# An antibody Fv against a Gammaproteobacteria polyketide cyclase

An arginine at the end of a helix marks this site on the polyketide cyclase from Gammaproteobacteria bacterium. Both chains of the starting antibody Fv meet it, the heavy chain with a tyrosine and the light chain with an aspartate.

Target sequence: MKKSGPRVVGTWPDQAHHTPEQREKARIVLEFYQRFVIEHDPSVGPKFFGKSYTQHNPMVADGREGLRLFAETLRERFPDLEVEIKRVLVDGDFVILHVYSSINVCQTGTRGMAVMDIFRLEGDRIVEHWDVMQEIPETAANGNTMF

Starting design: VH: QVQLPESGPRLVKPSETLSLTCSVSGETDSNSNVEYTWIRQHPGKGLEWIGNIYLSGRTFYSPSLKTRLTISIDTSKNQFYLRLNSATAADTAVYYCARFEYSLSFLFSGDNEDYVWGQGTTVTVSS VL: DIVMTQSPLSLPVTPGEPASISCRSSQSLLIFVDKDDVDWYLQKPGQSPQLLIYLASNRASGVPDRFSGSGSGTYFTLKISRVEAEDVGVYYCMQNLRRPYTFGQGTKVEIK

Predicted complex (target, then binder):
Amino acid sequence: MKKSGPRVVGTWPDQAHHTPEQREKARIVLEFYQRFVIEHDPSVGPKFFGKSYTQHNPMVADGREGLRLFAETLRERFPDLEVEIKRVLVDGDFVILHVYSSINVCQTGTRGMAVMDIFRLEGDRIVEHWDVMQEIPETAANGNTMF
Amino acid sequence: QVQLPESGPRLVKPSETLSLTCSVSGETDSNSNVEYTWIRQHPGKGLEWIGNIYLSGRTFYSPSLKTRLTISIDTSKNQFYLRLNSATAADTAVYYCARFEYSLSFLFSGDNEDYVWGQGTTVTVSS
Amino acid sequence: DIVMTQSPLSLPVTPGEPASISCRSSQSLLIFVDKDDVDWYLQKPGQSPQLLIYLASNRASGVPDRFSGSGSGTYFTLKISRVEAEDVGVYYCMQNLRRPYTFGQGTKVEIK
């Protein structure tokens, strides 16, 4: 049961409805997100980054080094972090991930974060990122999860 | 509020195992990122982090001690433990247990400064 | 291992006057924009360490506003704007960015 650091759990979202081109863009982003960002494997970076990487999350420093530092922080501070990718969407050169993250899960209840990540590709390279995040509340007006 | 009394023998003979227990009381909630921690302070010296354990059982140890060190947790008893094998006079110190709860997230706000230390227990390693 | 170096190691103070303690790390401690993984503790005589400042500049709950922290990267400062008699003890900086977590040597603050 002991995991050696942050990890993606479950299987990647189904892409049967995507074109081959869309599947390839999503695969690039899914592999990058899992290996570079969550699993903190900086050695894969040259495979995925374009000439630049522009970051729009105000908590993450700009550029590829900023993202590497963020991934290192996840490994050091949240060694039991689990992330599940719920949905992947592709629109042109943009790939969008809908994500559950177990950050701040409590003993007496399970919360965590709902995240939307947007990545922009140039060709087969990742060049730009945005996200929004929300803590999952204990209750919901509609009786549904955020997923 | 959370309290962390340390317990165990105050005198340990050289080559024997130093064993301490930290009992956690008053805890209303904790998350998977709480570091249940051992820190020591040698006589007249500063503080030294020894290692920590998470609720999952995952451990991290100081490299200088890791060949002799075991930290374990029993969540059913609300206790975590320190075992330091092959004790020497250099292990004489005040031993603290601590509970470091990190609530830092990407949101920046809502950070929790819920850092709690035990009162410390003096362990002497002497023949 | 990240080395934390405090200055001064002994700081005699006069009540009512300001005091300043510095801490230098052997590596950058930045974790987020404007967040460095440095804590400051006060260990009063006969007591356990108590947290004063976390993430370089945030006061812990219940800590008087005469205490402030600043700095980024590799150089950090704890300031006491007006020292009181109850502020005596040993002050430690600590990095908790990379294991093993490490402390400065301590700064003994005492009334002169």
């Amino acid at each position: 049961m002991k995991k050696s650091g942050p990890r993606v759990v479950g299987t990647w979202p189904d892409q049967a409805h995507h074109t081959p081109e869309q599947r390839e863009k999503a695969r690039i982003v899914l592999e990058f997100y899992q290996r570079f960002v969550i699993e903190h494997d900086p050695s894969v970076g040259p495979k995925f980054f374009g000439k630049s990487y522009t970051q729009h999350n105000p908590m993450v420093a700009d550029g590829r080094e900023g993202l590497r530092l963020f991934a290192e922080t996840l490994r050091e501070r949240f060694p039991d972090l689990e992330v599940e990718i719920k949905r992947v969407l592709v629109d042109g050169d943009f790939v969008i991930l809908h994500v559950y993250s177990s950050i701040n899960v409590c003993q007496t209840g399970t919360r965590g974060m709902a995240v939307m990540d947007i990545f922009r590709l140039e060709g087969d390279r990742i060049v730009e990122h945005w996200d929004v995040m929300q803590e999952i509340p204990e209750t919901a007006a509609n009786g549904n999860t955020m997923f | 509020q959370v309290q962390l009394p340390e317990s165990g023998p105050r005198l340990v003979k050289p080559s024997e195992t130093l064993s301490l227990t930290c009992s956690v009381s008053g805890e209303t909630d904790s998350n998977s990122n709480v570091e249940y921690t051992w820190i020591r302070q040698h006589p007249g010296k500063g503080l030294e982090w020894i290692g920590n354990i998470y609720l999952s059982g995952r451990t991290f140890y100081s490299p200088s001690l890791k060949t002799r060190l075991t930290i374990s947790i029993d969540t059913s008893k609300n206790q975590f433990y320190l075992r330091l094998n092959s004790a020497t006079a250099a292990d004489t110190a005040v031993y603290y247990c601590a509970r470091f709860e990190y609530s830092l997230s990407f949101l920046f706000s809502g950070d929790n400064e819920d850092y709690v230390w035990g009162q410390g227990t003096t362990v002497t390693v002497s023949s | 291992d990240i080395v934390m170096t405090q200055s001064p190691l002994s700081l005699p103070v006069t009540p009512g006057e300001p005091a300043s303690i510095s801490c230098r790390s052997s590596q950058s401690l930045l974790i987020f924009v404007d967040k460095d993984d440095v804590d400051w503790y006060l260990q009063k005589p006969g007591q356990s360490p108590q947290l004063l400042i976390y993430l370089a500049s945030n006061r812990a709950s219940g800590v008087p506003d005469r205490f402030s922290g600043s700095g980024s990267g590799t150089y950090f400062t704890l300031k006491i704007s007006r020292v009181e008699a109850e502020d005596v003890g040993v002050y430690y900086c600590m990095q908790n960015l990379r294991r093993p977590y490490t402390f400065g040597q301590g700064t003994k603050v005492e009334i002169k």

All structures and outcomes here are computed, and none is measured by experiment. Binder residues carry H: or L: for the heavy or light chain, target residues have no prefix, and numbering is sequential along each chain. Each variant is made from, and compared with, the incumbent, meaning the best design so far.

The arginine is Arg77, and its partners are H:Tyr102 and L:Asp37. Before it come the helical Glu72 and Glu76, paired with arginines of CDR-L3. After it, Phe78, Pro79 and Asp80 form a loop facing the heavy chain.

## CDR-H1 and CDR-H2 around the Phe78 loop

Once H:Asn33Leu is introduced, the predicted interaction with the target weakens greatly. The CDR-H1 asparagine rests against Phe78, whereas the leucine variant cannot be placed with confidence. Leucine might seem a natural partner for an aromatic ring, so the loss suggests that the polar amide matters here.

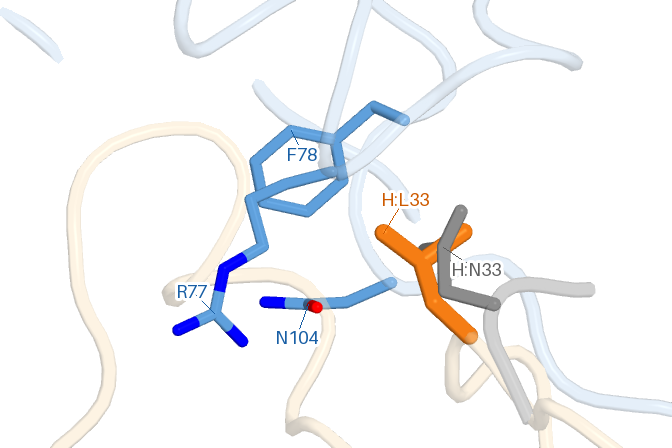
H:Asn33Leu, laid onto the earlier pose near Arg77, Phe78 and Asn104, with the old side chain gray, the new one orange and target residues blue. In every panel, a dashed line is a polar contact in that particular model; a bond that most other predictions lack is treated as absent in the text.

The H:Asn33Ala variant is predicted to bind far less strongly than the incumbent. Only a methyl group remains of the side chain that met Phe78, and again no reliable pose emerges. Leucine and alanine differ in size but both lack the amide, which points tentatively to a need for polarity.

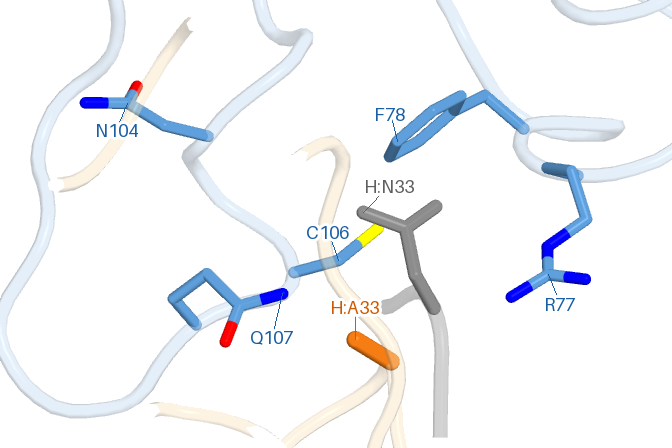
H:Asn33Ala, with Arg77, Phe78, Asn104, Cys106 and Gln107.

Applied to the incumbent, H:Arg58Lys disfavors modelled binding. This CDR-H2 arginine forms a salt bridge with Asp80, lies against Pro79 and hydrogen-bonds to the Lys3 backbone, despite the like charge of nearby Arg7. The lysine variant's pose is uncertain, but charge alone appears insufficient, perhaps because arginine's broad guanidinium group can serve several partners at once.

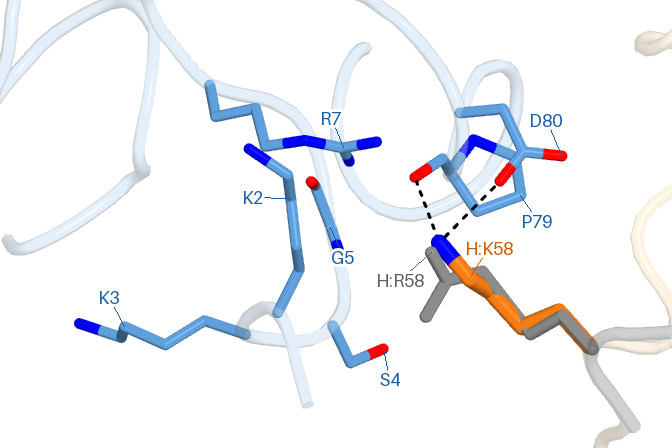
H:Arg58Lys, with Lys3, Arg7, Pro79 and Asp80.

In the model, H:Arg58Tyr renders the binder much less sticky toward the target. Tyrosine could in principle stack on Pro79, but it cannot replace the salt bridge to Asp80. Losing the charge as well as the guanidinium may explain why it fares so poorly, though there is no dependable pose to check.

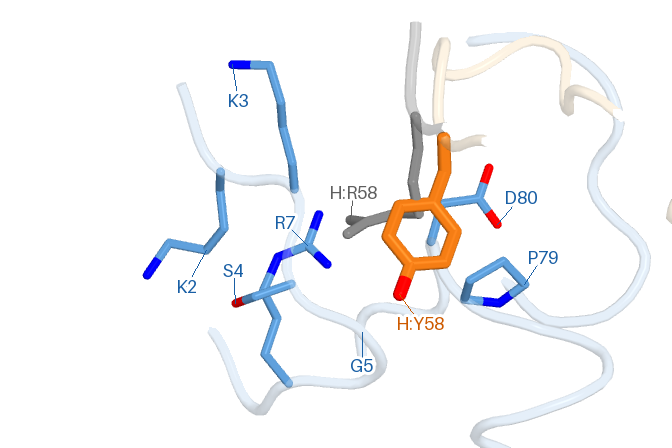
H:Arg58Tyr beside Pro79, Asp80 and the target's Lys2 to Gly5 stretch.

With H:Asn31Lys in place, the computed interaction weakens. The CDR-H1 asparagine sits against Asn104, and the variant's placement is too uncertain to assign new contacts. A longer, charged side chain may fit badly there. The starting design remains the incumbent.

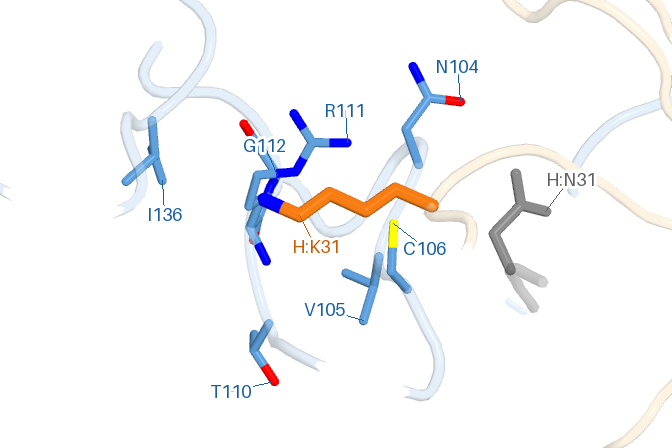
H:Asn31Lys, laid onto the earlier pose near Asn104, Cys106 and Arg111.

## CDR-L3 and CDR-H3 at the helix and Met59

The L:Arg99Lys variant is expected to bind about as strongly as the incumbent and is not kept. In CDR-L3, arginine forms a salt bridge with Glu76 and hydrogen-bonds to its backbone. Lysine loses the bridge, keeps the hydrogen bond and adds another through its own backbone. New contacts from H:Asn31 to Cys106 and from the L:Asn96 backbone to Arg77 may help offset the loss.

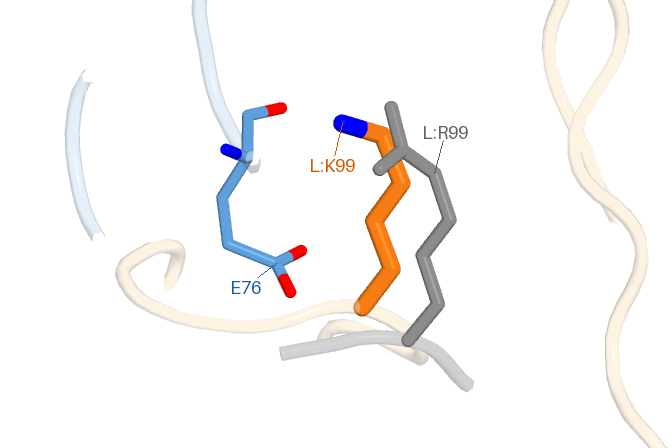
L:Arg99Lys beside Glu76.

H:Phe108Leu favors predicted binding, and this variant becomes the incumbent. The CDR-H3 phenylalanine presses on Met59, in a target loop, while leucine only grazes it. The gains appear elsewhere: L:Phe32 meets Val60 and Leu69 and forms a backbone-to-backbone hydrogen bond with Ala61, although L:Arg98 stops packing against Glu72. The smaller side chain plausibly lets CDR-L1 settle closer.

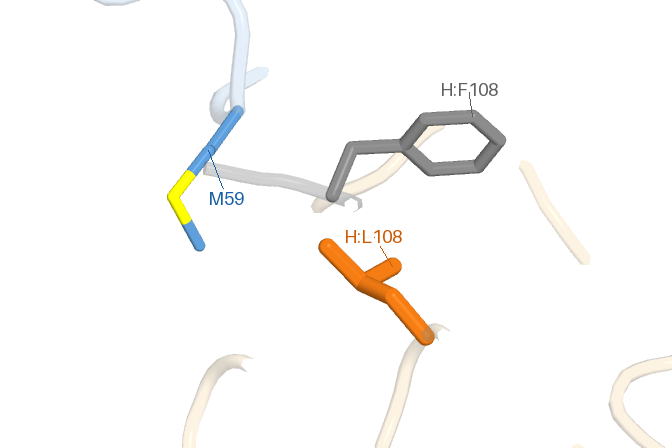
H:Phe108Leu beside Met59, with the old binder laid onto the new pose.

L:Leu97Asp makes the modelled binder less sticky toward the target. Both side chains at this CDR-L3 position make only slight contact with Glu76, but L:Leu30 loses Leu69, and L:Phe32 loses Val60 and Ala61. A carboxylate near Glu72 and Glu76 may be repelled, unsettling the light chain.

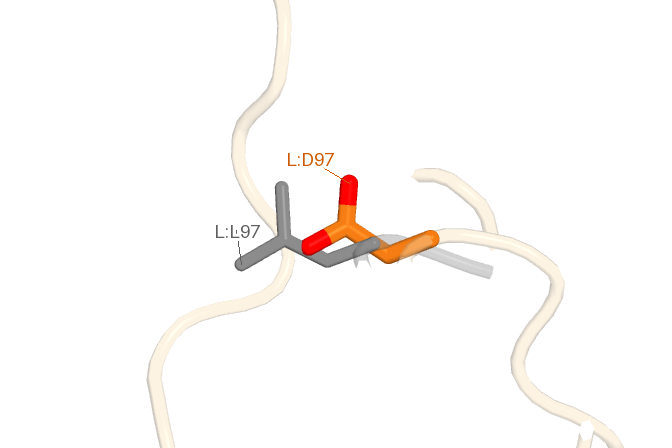
L:Leu97Asp, with no target residue close enough to be drawn.

Once L:Leu97Lys is introduced, the predicted interaction strengthens, and the substitution is carried forward. Where leucine merely brushes Glu76, lysine reaches Glu72 and forms a salt bridge. The opposite results for aspartate and lysine suggest that this position responds to the negative charge of the helix.

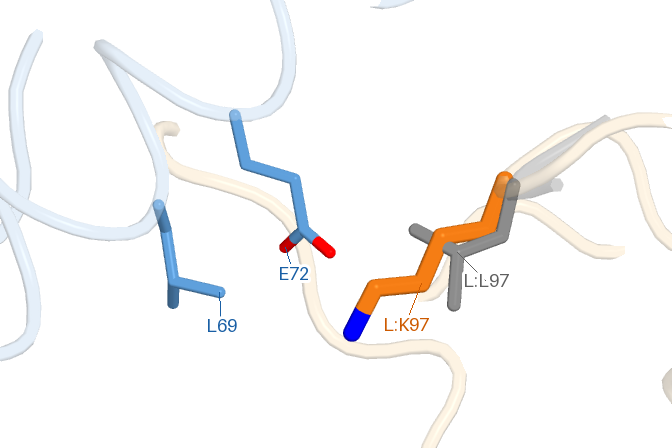
L:Leu97Lys, with Leu69 and Glu72.

## The strands beside Phe78 and the CDR-H2 rim

The H:Asn33Gln/H:Leu104Phe/L:Asn96Asp variant is predicted to bind more strongly than the incumbent and replaces it. H:Gln33 keeps an amide on a longer arm, extending the Phe78 contact to Arg77, Pro79, Asp80 and Ile103, and hydrogen-bonding to both the side chain and backbone of Asp80. In CDR-H3, H:Leu104 touches Met59 and Ile103, whereas the phenylalanine lies among Phe78, Leu81, Ser102, Ile103, Thr110, Gly112, Met113 and Glu135. That partly hydrophobic surface seems suited to a broad ring. In CDR-L3, L:Asp96 gives up the asparagine's backbone hydrogen bond to Arg77 and has no lasting target contact.

The pose also shifts. H:Asn31 gains hydrogen bonds to the Arg111 and Gly112 backbones, while the contacts of H:Glu35 with Arg77, H:Leu108 with Met59 and L:Phe32 with Ala61 disappear. Because the three substitutions arrive together, none can be credited alone.

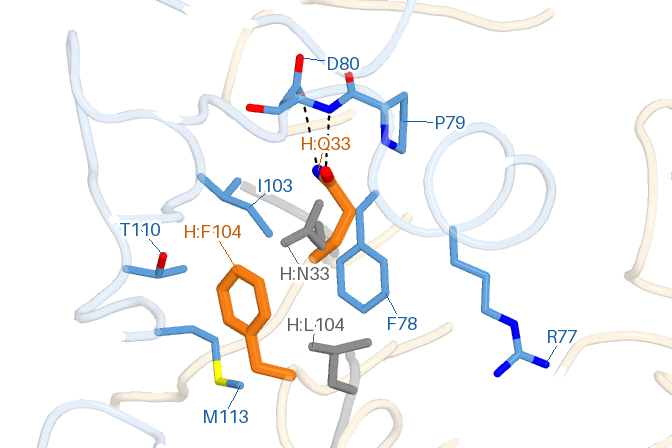
H:Asn33Gln/H:Leu104Phe, with Phe78, Asp80, Ile103 and Met113, and the old binder laid onto the new pose.

Applied to the incumbent, H:Gly57Asp is roughly neutral for computed binding and is not retained. Neither residue at this CDR-H2 position holds a contact with the target, so the added charge appears to find no partner.

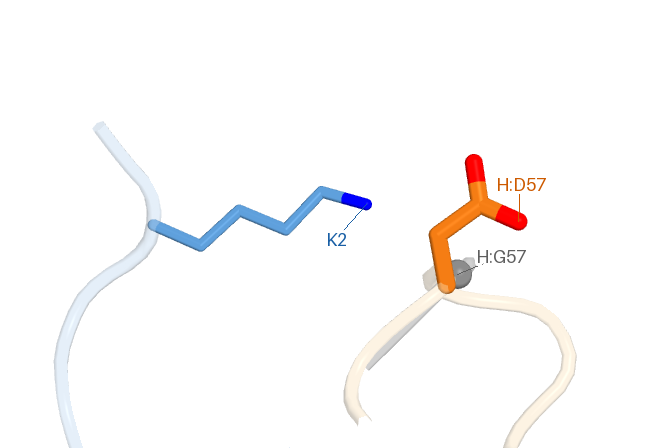
H:Gly57Asp near Lys2.

## CDR-L1 and CDR-H3 at Arg77 and the methionines

L:Asp37Glu leaves the modelled binder about as sticky as before, and the aspartate stays. Either acid forms the salt bridge from CDR-L1 to Arg77, which apparently tolerates the extra methylene. Elsewhere, L:Val33 trades packing against Met59 for Ala61, and the H:Ser105 backbone gains a hydrogen bond to Glu135.

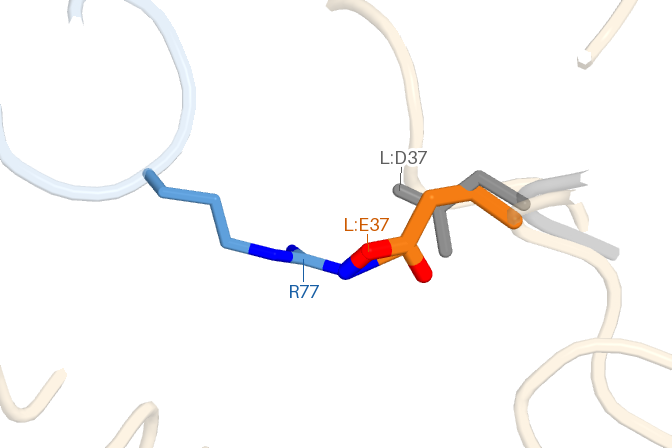
L:Asp37Glu beside Arg77.

Once H:Ser109Arg is introduced, the predicted interaction weakens sharply. The CDR-H3 serine skims Met59, and arginine finds no stable partner on the target. L:Phe32 regains Val60 and Ala61, but H:Asn31 loses its packing against Arg111 and its hydrogen bond to Glu135, and H:Gln33 loses its bond to the Asp80 backbone. Accommodating the bulky cation may pull CDR-H1 out of position.

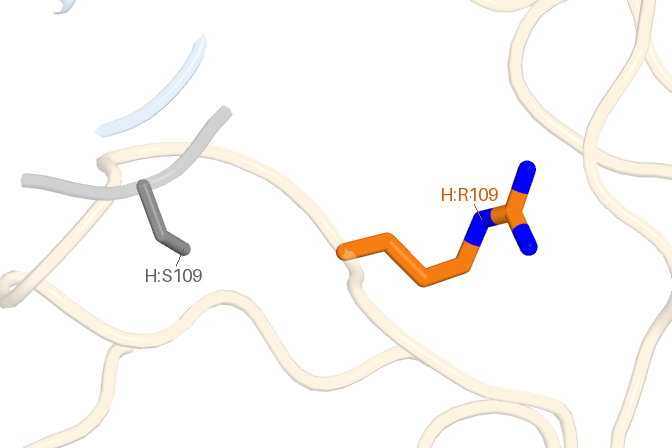
H:Ser109Arg, with the old binder laid onto the new pose and no target residue near enough to be drawn.

The H:Glu113Ser variant is expected to bind about as strongly as the incumbent and is not adopted. The CDR-H3 glutamate forms a salt bridge with Arg77, while serine makes no persistent contact. The bridge may be dispensable because L:Asp37 already supplies a countercharge.

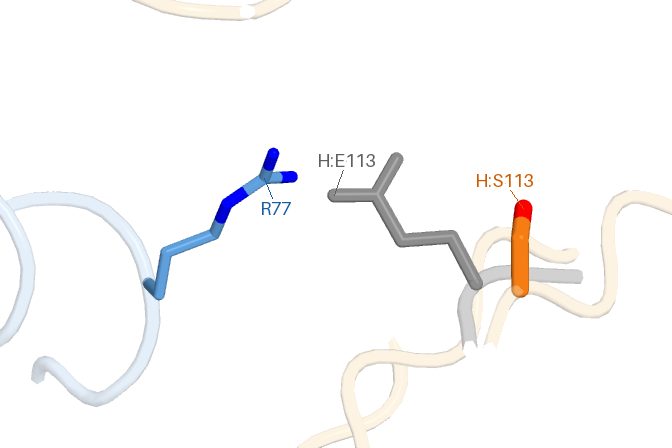
H:Glu113Ser beside Arg77.

Applied to the incumbent, H:Leu108Tyr strongly disfavors predicted binding. In the shifted pose, leucine nestles against Met113 and Met133 on the target's strands, whereas tyrosine makes only glancing contact with Met59 and Met133. H:Asn31 also loses its hydrogen bond to Glu135, and H:Gln33 loses Pro79 and the Asp80 backbone. Since leucine also outperforms phenylalanine here, an aromatic ring seems too bulky or rigid, and the hydroxyl may add a cost among nonpolar side chains.

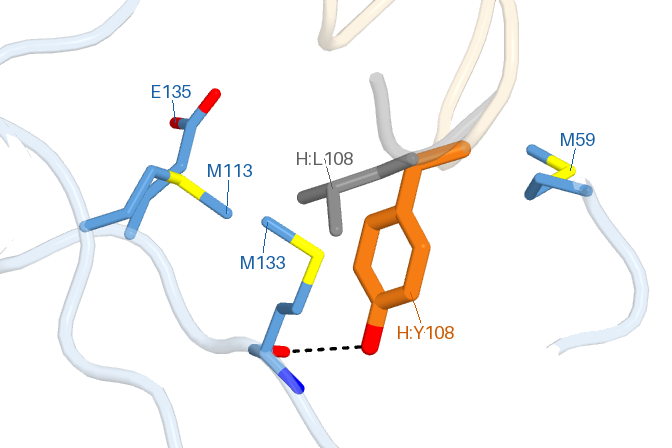
H:Leu108Tyr, with Met59, Met113, Met133 and Glu135.

## The whole interface

The best design carries H:Asn33Gln/H:Leu104Phe/H:Phe108Leu/L:Asn96Asp/L:Leu97Lys. It is predicted to bind far better than the starting design, and its interface is modelled with confidence.

Final sequence: VH: QVQLPESGPRLVKPSETLSLTCSVSGETDSNSQVEYTWIRQHPGKGLEWIGNIYLSGRTFYSPSLKTRLTISIDTSKNQFYLRLNSATAADTAVYYCARFEYSFSFLLSGDNEDYVWGQGTTVTVSS VL: DIVMTQSPLSLPVTPGEPASISCRSSQSLLIFVDKDDVDWYLQKPGQSPQLLIYLASNRASGVPDRFSGSGSGTYFTLKISRVEAEDVGVYYCMQDKRRPYTFGQGTKVEIK

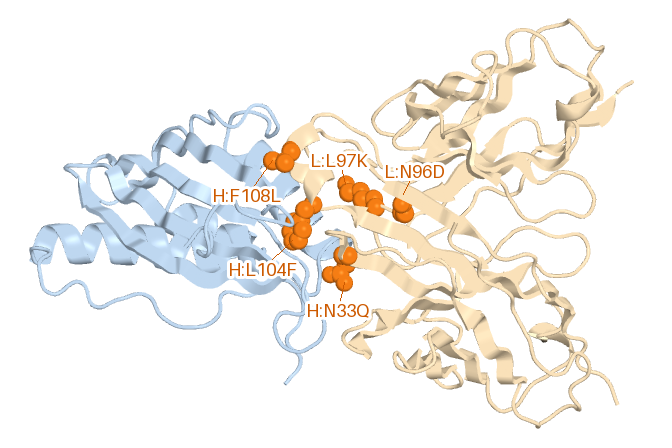
The final complex, with the target pale blue, the binder pale orange and side chains that differ from the start as orange spheres.

At the Phe78 to Asp80 loop, the predictions favor arginine at H:58 and an amide at H:33. They prefer asparagine to lysine at H:31, and a medium aliphatic side chain at H:108, against the methionines. H:Gln33 and H:Phe104 make extensive contacts, though they are supported only as a set with L:Asp96.

Along the helix, the predictions favor complementary charge. Arg77 accepts either acid at L:37, and with that partner present the acid at H:113 appears optional. Glu72 and Glu76 are met by L:Arg98 and by a basic residue at L:99, where arginine and lysine serve about equally. Lysine is favored at L:97, although its salt bridge does not persist in the final pose.

The predictions argue against leucine or alanine at H:33, lysine or tyrosine at H:58, an aromatic ring at H:108, arginine at H:109 and an acid at L:97.